The target, an OmpR/PhoB-type domain-containing protein from the Microgenomates group: MDQQTLLTIGKRLKELEKLFNNLSIADINNQSKLRGKNKILLDHFENNKSKIINKDEIAEIIWDNPDVTDWAINQVISRFRKKLKKLGINPKRLETINNRGYMWN

The starting binder, an antibody Fv of 230 residues: VH: QVQLQESGPGLVQPSQSLSITCTVSGFSLSRYSVHWVRQSPGKGLEWLGVIFGDGSTSYNAAFISRLSISKDNSKSQVFFKMNSLQTNDTAIYFCVREGRRRIPFQYWGQGTLVTVSA VL: DVLMTQTPLSLPVSLGDQASISCRSSQTLLDDDGNNYFEWYLQKPGQSPKLLIYKVSNRASGVPDRFSGSGSGTDFTLKISRVEAADLGVYYCFQYYDSQLTFGGGTKLEIK

The two are predicted to dock like this:
């Protein structure tokens, strides 16, 4: 591989690095637009990536009360997913883990 | 010790607005959701909406255009307002708190009768 | 919205009879975890509704064992093995599976 080809590859790698950094900044900026319950949820999920968060824990962080209905928890999660989608954040990052709770990837 | 008590106008004319206050005791409105349910001769029991501990709301789709639920946590009061009443809105209106351990609708107020009549 | 259809609308009985009330939902109330989001309420004359049976078959506190609930998915049944005067009133089924909460039309249990 000649020297000119190596310089060209180096230039392209720098360009790719800049694009990757800009995508990361855009994702952070979109996440910062969350407010209220959705911000509380996102902050908790980001601090606990790849860990299963059960429904009692969701209820506690949202209402300071683990004795809410499954219906109320399901509504909050559904609204969270819809808001993520509106902001261009992939809502499938929040997986439902049957009988266990939710996991944020 | 959990109690809910509705206070409403009794009689309302068609096209007017309905305001009902639910006064609660024995629990914090910041921790528990309060629902509104009505009972009428024509449609039986109907769920109308809910206000959650954080103040967000969800409404029955049939009522969303004319219904507003709000609250004042420091006064332990939930406010129900429904616009453009018609005679078929005549009903008993209840406020209802969710139960413990994921049981819905455990604590009901006594209800307040609202009659819509010209 | 989930339609909840109760039958019968009126159920005349003699005291001591067995009574059976049916409720059918227009879509399944069973989640992937095996939970049915289905309840029975009893409203006695002059009173607010009270929870009778939660999650199909679990009696609420203070409910006698002559009340039993059964069913799954879309078809649910409430049975009263020996009707007493205190059991008279209107029974409502209820679903909280859907985001729009709905009741059945009611079944009035009354003396023949």
């Amino acid at each position: 591989m000649d020297q000119q080809t190596l310089l060209t590859i180096g230039k392209r790698l720098k360009e790719l690095e800049k694009l990757f950094n800009n995508l990361s900044i855009a994702d952070i900026n979109n996440q910062s637009k969350l407010r209220g319950k959705n911000k509380i949820l996102l902050d908790h999920f980001e601090n606990n990536k790849s860990k299963i968060i059960n429904k009692d824990e969701i209820a506690e962080i949202i209402w300071d009360n683990p004795d809410v209905t499954d219906w109320a928890i399901n509504q909050v999660i559904s609204r969270f997913r819809k808001k993520l989608k509106k902001l261009g954040i992939n809502p499938k990052r929040l997986e439902t883990i049957n009988n266990r709770g939710y996991m944020w990837n | 010790q959990v109690q809910l008590q509705e206070s409403g106008p009794g009689l309302v004319q068609p096209s007017q607005s309905l305001s009902i206050t639910c006064t609660v005791s024995g629990f914090s409105l910041s921790r528990y959701s309060v629902h509104w349910v009505r009972q009428s001769p024509g449609k039986g029991l109907e769920w109308l909406g809910v206000i959650f501990g954080d103040g967000s709301t969800s409404y029955n789709a049939a009522f969303i255009s004319r219904l507003s639920i709000s609250k004042d946590n420091s006064k332990s009061q939930v406010f129900f307002k429904m616009n453009s009443l018609q005679t078929n809105d005549t009903a008993i209106y209840f406020c209802v708190r969710e139960g413990r351990r994921r049981i819905p609708f455990q604590y009901w107020g006594q209800g307040t009768l609202v009659t819509v009549s010209a | 919205d989930v339609l909840m259809t109760q039958t019968p609308l009126s159920l005349p009985v003699s005291l001591g009879d067995q009574a059976s009330i049916s409720c059918r939902s227009s879509q399944t109330l069973l989640d992937d975890d095996g939970n049915n989001y289905f309840e029975w309420y009893l409203q006695k004359p002059g009173q607010s509704p009270k929870l009778l049976i939660y999650k199909v078959s679990n009696r609420a506190s203070g409910v006698p064992d002559r009340f039993s609930g059964s069913g799954s998915g879309t078809d649910f049944t409430l049975k009263i093995s020996r009707v007493e005067a205190a059991d008279l009133g209107v029974y409502y089924c209820f679903q909280y599976y859907d985001s729009q909460l709905t009741f059945g039309g009611g079944t009035k249990l009354e003396i023949k």

The site on the target combined helices and loops. Lys37, Asp56, Ile62 and Trp63 lay in helices, a loop ran from Asp64 to Thr69, and a further helical stretch carried Asp70, Trp71, Ala72, Gln75, Val76 and Arg79. Asn98 and Asn99 sat in a separate loop. Binder residues are marked VH or VL and numbered sequentially along each chain, while residues without a chain label belong to the target.

All structures and outcomes here came from computation, and none was measured in an experiment. At each step, a script made one or two substitutions in the working design, the best one found up to then. At the outset this was the starting Fv, which could not be placed reliably on the target.

Step 1, VL L101W in CDR-L3, was predicted to destabilize the complex. It exchanged a branched aliphatic side chain for a much larger indole. Neither version had a dependable binding mode, so no contact could explain the decline, and the leucine stayed.

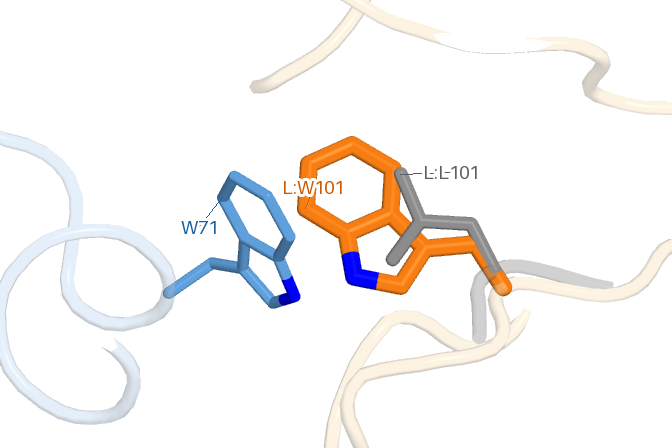
VL L101W near target Trp71, with the old binder laid onto the new pose, the old side chain in gray, the new one in orange and target residues in blue. In every panel, a dashed line is a polar contact in that particular model; a bond that most other predictions lack is treated as absent in the text.

In step 2, VH F52Y in CDR-H2 was also predicted to destabilize the complex. The only chemical difference was a hydroxyl on the ring. Burying such a group without a partner can be costly, but with the placement uncertain before and after, that remained a guess.

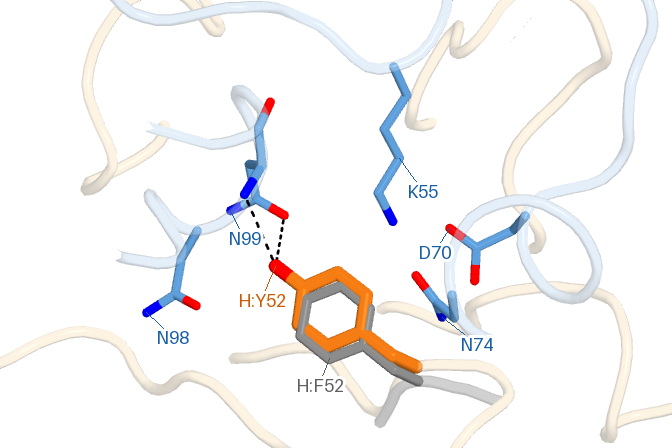
VH F52Y with target Lys55, Asp70, Asn74, Asn98 and Asn99, the old binder laid onto the new pose.

Step 3 paired VL D98N with VL L101E, and the prediction was a less stable complex. Together they removed a negative charge from one CDR-L3 position and put one in place of a hydrophobic side chain at another. The binding mode stayed unresolved, and neither substitution could be blamed alone.

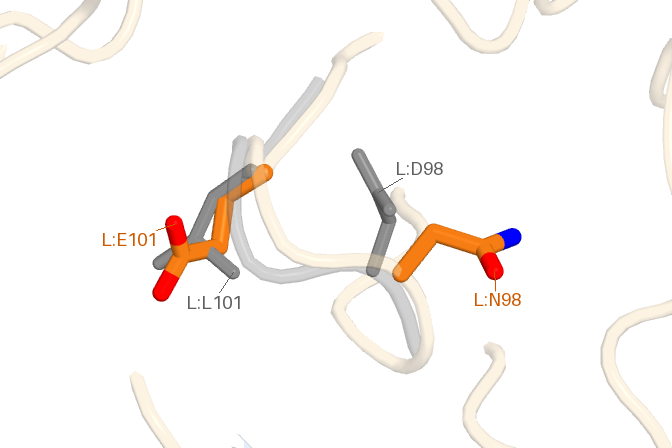
VL D98N and VL L101E, the old binder laid onto the new pose, with no target residue near enough to draw.

VH P104R, in step 4, was expected to destabilize the complex. A compact proline, which restrains the backbone, gave way to a long cationic side chain in a CDR-H3 already rich in arginine. There were no trustworthy contacts to show why this fared worse.

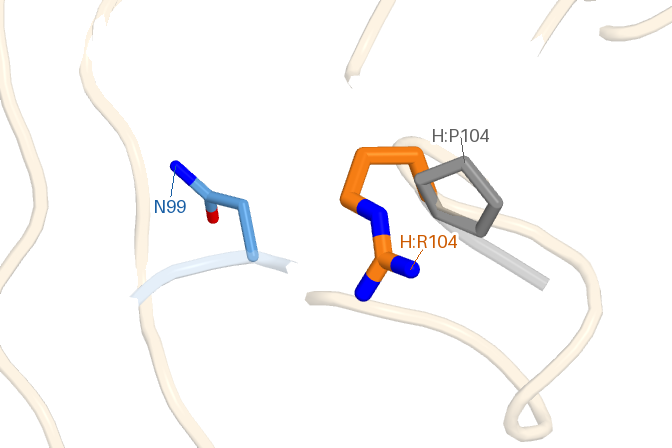
VH P104R near target Asn99, the old binder laid onto the new pose.

Step 5 tried VH T57D, which left predicted stability about the same. The added negative charge in CDR-H2 did not settle the Fv into a defined position, and it was not kept.

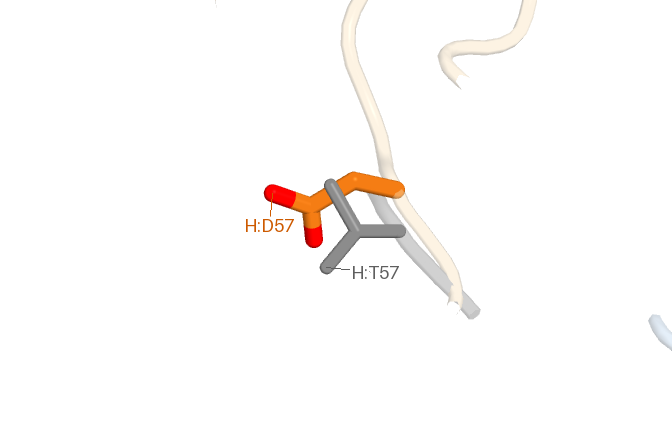
VH T57D, with no target residue near enough to draw.

For VL D98W, in step 6, the prediction was likewise little changed. Replacing a small acid with a large aromatic was a drastic change for CDR-L3, but with both versions poorly placed, it revealed little about the position.

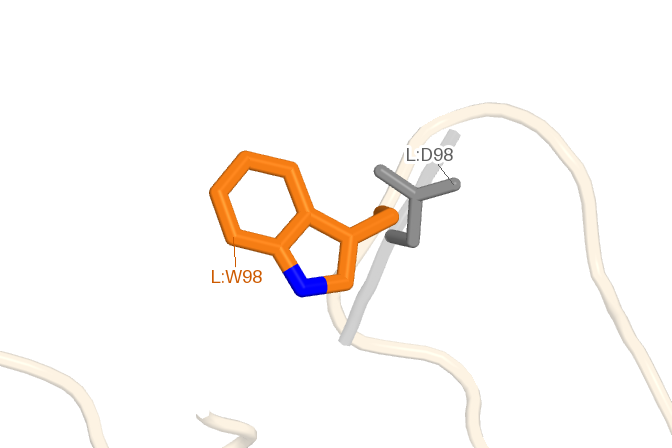
VL D98W, with no target residue near enough to draw.

Step 7, VL S99N, had no appreciable effect on predicted stability. One small polar residue in CDR-L3 replaced another, the docking remained ambiguous, and the serine was retained.

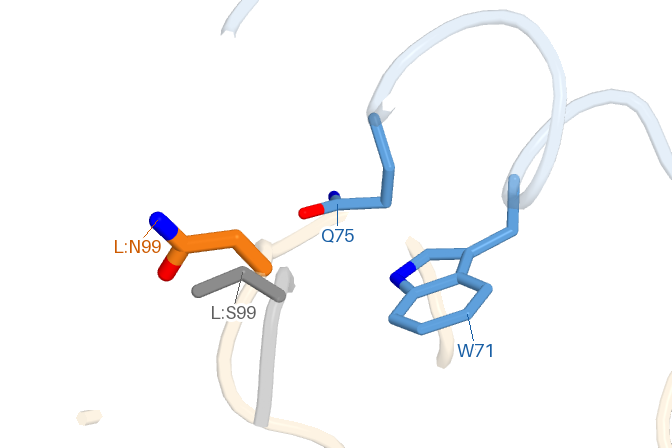
VL S99N near target Trp71 and Gln75.

Step 8 combined VH S58Y with VH P104R and was predicted to destabilize the complex. Again there was no reliable interface to inspect. The arginine had already fared poorly alone, so the most that could be said of the CDR-H2 tyrosine was that it did not rescue it.

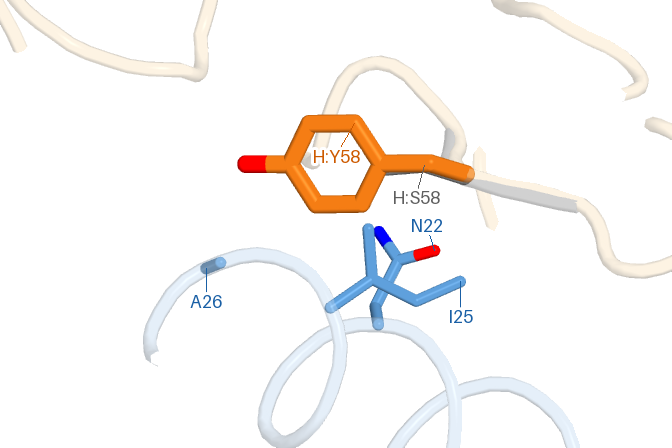
VH S58Y near target Asn22, Ile25 and Ala26, the old binder laid onto the new pose.

In step 9, VH Y32F and VH D54I together lowered the predicted stability. Both removed polar groups, a hydroxyl from CDR-H1 and a carboxylate from CDR-H2. No credible binding mode emerged and their effects could not be separated, so the starting Fv remained the working design.

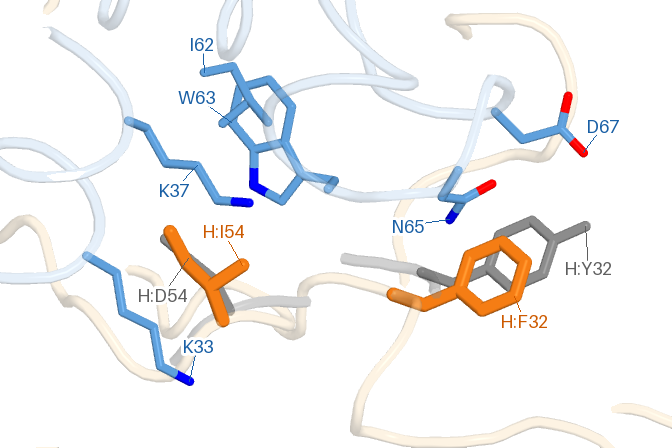
VH D54I and VH Y32F with target Lys33, Lys37, Ile62, Trp63, Asn65 and Asp67.

Step 10, VH D54E, was predicted to stabilize the complex. With aspartate at this CDR-H2 position, the Fv had lacked a clear placement. With glutamate it had one, in which VH Glu54 lay against Lys37 and Trp63, formed a salt bridge with the lysine and made a hydrogen bond to the tryptophan. The charge was unchanged, so the likely advantage was reach: one more methylene could carry the carboxylate to partners that aspartate missed. This variant became the working design.

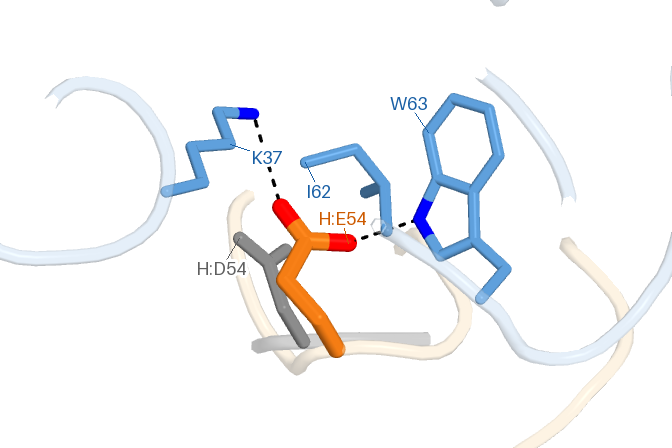
VH D54E with target Lys37, Ile62 and Trp63.

Step 11 introduced VH G53A and VH R100Y, a pair predicted to destabilize the complex. In the working design, VH Gly53 in CDR-H2 had grazed Trp63, and VH Arg100 in CDR-H3 had formed a salt bridge with Asp67. After the substitutions, the defined binding mode was gone. Tyrosine could not replace the charge pairing, and a methyl group may have crowded the space beside Trp63, but either or both could have been responsible.

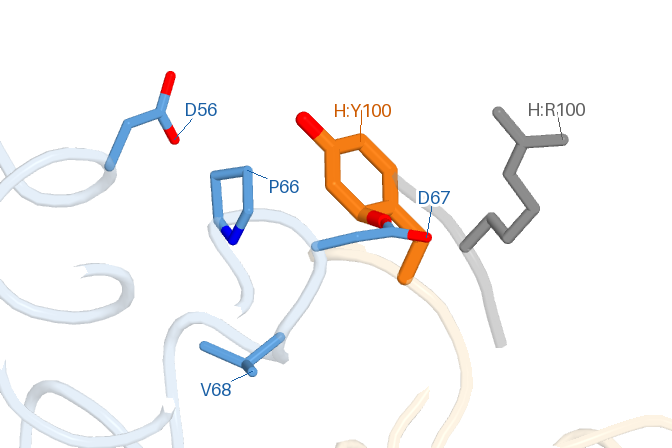
VH R100Y with target Asp56, Pro66, Asp67 and Val68.

VL L101Y, in step 12, was predicted to destabilize the complex severely. VL Leu101 had rested against Trp71, whereas the tyrosine variant could no longer be placed with confidence. Tryptophan had also fared worse here, although in the poorly placed starting Fv. Both results suggested that the space beside Trp71 suited a moderate aliphatic side chain better than a large, rigid ring.

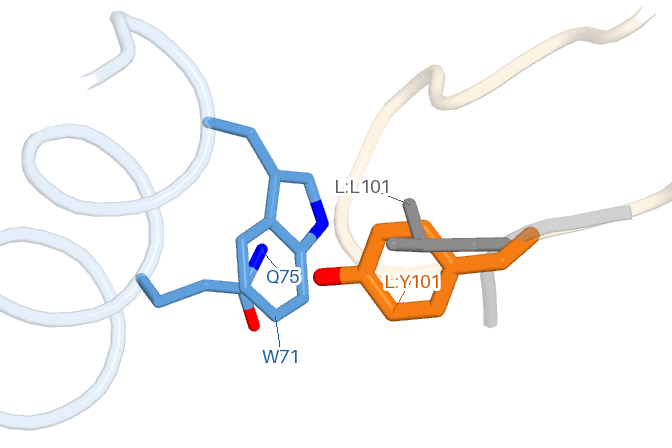
VL L101Y with target Trp71 and Gln75, the variant laid onto the earlier design's pose.

Step 13, VH S58G, left the predicted stability essentially unchanged. The CDR-H2 serine had made a hydrogen bond to Arg79, and glycine kept only a glancing contact. That bond apparently contributed little, as is common for polar contacts that compete with water. The working design kept its serine.

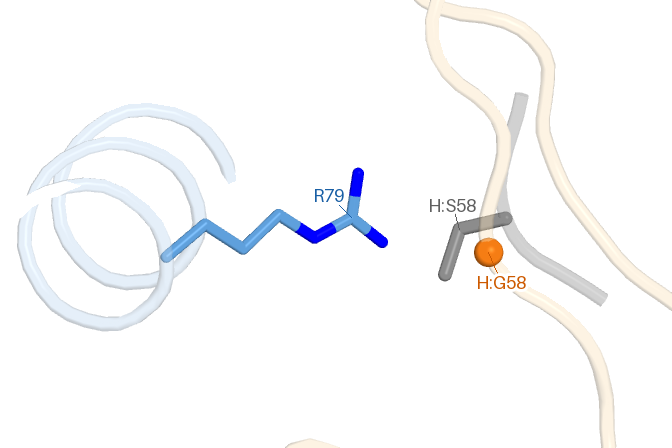
VH S58G near target Arg79.

In step 14, VH P104M was predicted to stabilize the complex by a large margin. The proline had only brushed Thr69, while methionine nestled against both Thr69 and Trp71. Elsewhere in CDR-H3, VH Arg101 gained backbone-to-backbone hydrogen bonds with Val68 and Asp70. A flexible hydrophobic side chain probably filled space that proline left open, and the loop may have settled closer to the target as a result. Simply removing proline seemed insufficient, since arginine had fared worse here, albeit in the starting Fv. The methionine was carried forward.

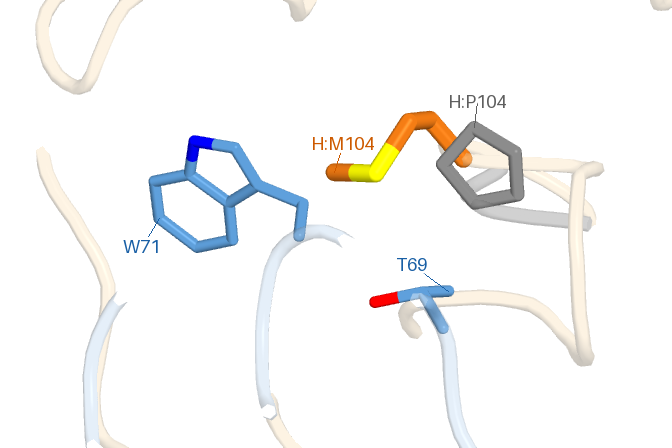
VH P104M with target Thr69 and Trp71.

Step 15 made VL Y96H and VL D98T in CDR-L3, with little net change in predicted stability. VL Tyr96 had leaned on Trp71, and the smaller histidine scarcely reached it. Position 98 kept its hydrogen bond to Trp71, which made sense because that bond came from the binder's backbone. The pair was tolerated, though opposing effects could not be excluded, and it was not adopted.

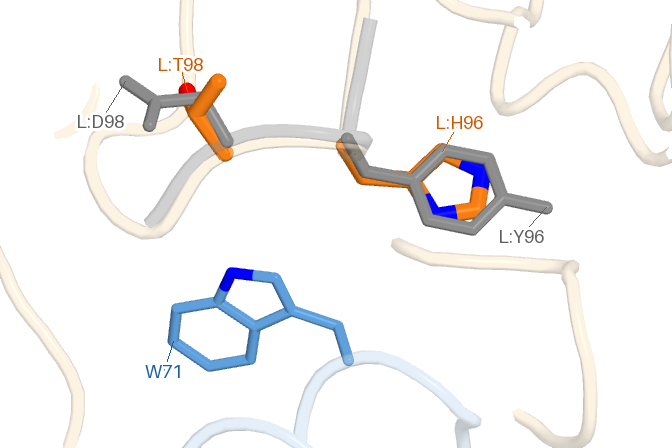
VL D98T and VL Y96H near target Trp71.

Step 16 brought together VH S56A and VL D32S, and they were predicted to stabilize the complex. In CDR-H2, the serine had made only marginal contact with Arg79, whereas alanine sat snugly against it. In CDR-L1, a faint contact between the aspartate and Asn98 became a hydrogen bond from the serine. There were apparent costs as well. VH Glu54 lost its packing and salt bridge with Lys37, VH Arg101 lost its backbone bond to Asp70, and VL Asp33 came close to the like-charged Asp70. The new contacts may have outweighed these changes, but neither substitution could be credited alone. Both entered the working design.

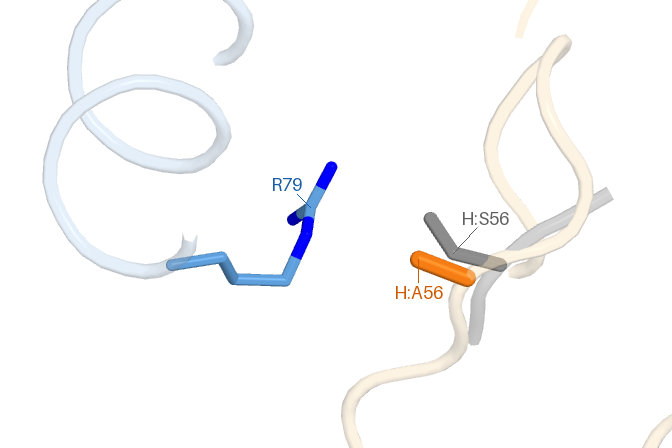
VH S56A near target Arg79.

Step 17, VL V56A, was predicted to be roughly neutral for the complex. Neither valine nor alanine at this CDR-L2 position made lasting contact with the target, which probably explained the indifference. The valine stayed.

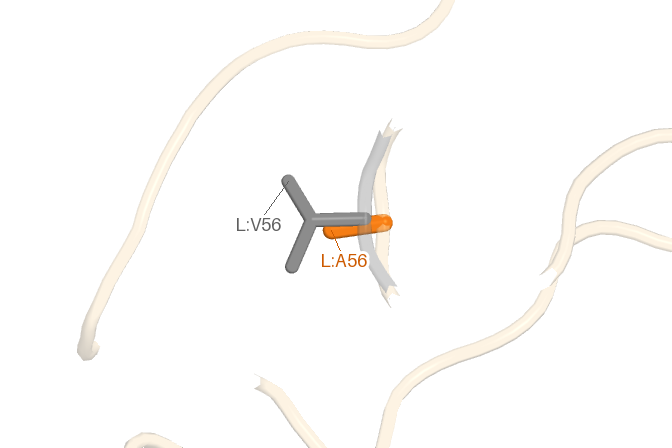
VL V56A, with no target residue near enough to draw.

The best design overall was the one from step 16, carrying VH D54E, VH S56A, VH P104M and VL D32S. It was predicted to form a far more stable complex than the starting Fv, and its interface was modelled with confidence.

Its sequence: VH: QVQLQESGPGLVQPSQSLSITCTVSGFSLSRYSVHWVRQSPGKGLEWLGVIFGEGATSYNAAFISRLSISKDNSKSQVFFKMNSLQTNDTAIYFCVREGRRRIMFQYWGQGTLVTVSA VL: DVLMTQTPLSLPVSLGDQASISCRSSQTLLDSDGNNYFEWYLQKPGQSPKLLIYKVSNRASGVPDRFSGSGSGTDFTLKISRVEAADLGVYYCFQYYDSQLTFGGGTKLEIK

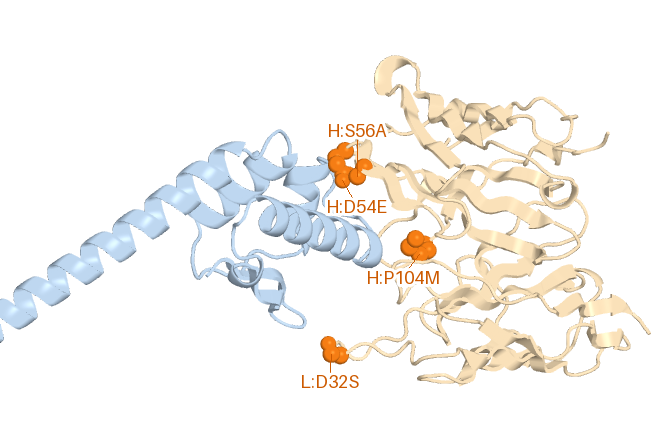
The whole final complex, with the target in pale blue, the binder in pale orange and the side chains that differ from the start as orange spheres.

Taken together, the predictions favored a binder that enclosed Trp71. VH His35, VH Val50, VH Phe52, VH Met104, VL Tyr96 and VL Leu101 all lay against it, and the backbone of VL Asp98 added a hydrogen bond. VH Phe52 also covered Ala72, Gln75 and Arg79. The clearest preferences in this cluster were for a flexible hydrophobic side chain at VH 104 and for leucine at VL 101.

Around that core, the modelled interface matched charges. VH Arg31 paired with Asp64, VH Arg100 with Asp67, and VH Arg101 with Asp56 and Asp67, while VH Glu98 made a hydrogen bond to Thr69. VH 54 was best served by the longer acid, glutamate, which in the final design contacted Ile62, bonded to Trp63 and formed its salt bridge with Arg79. Small residues were favored as a pair, alanine at VH 56 against Arg79 and serine at VL 32 beside Asn98.

The predictions argued against large aromatics at VL 101 and against changing VH Gly53 and VH Arg100 together to alanine and tyrosine. Less firmly, because they were tried only in the poorly placed starting Fv, they also disfavored arginine at VH 104 and tyrosine at VH 52.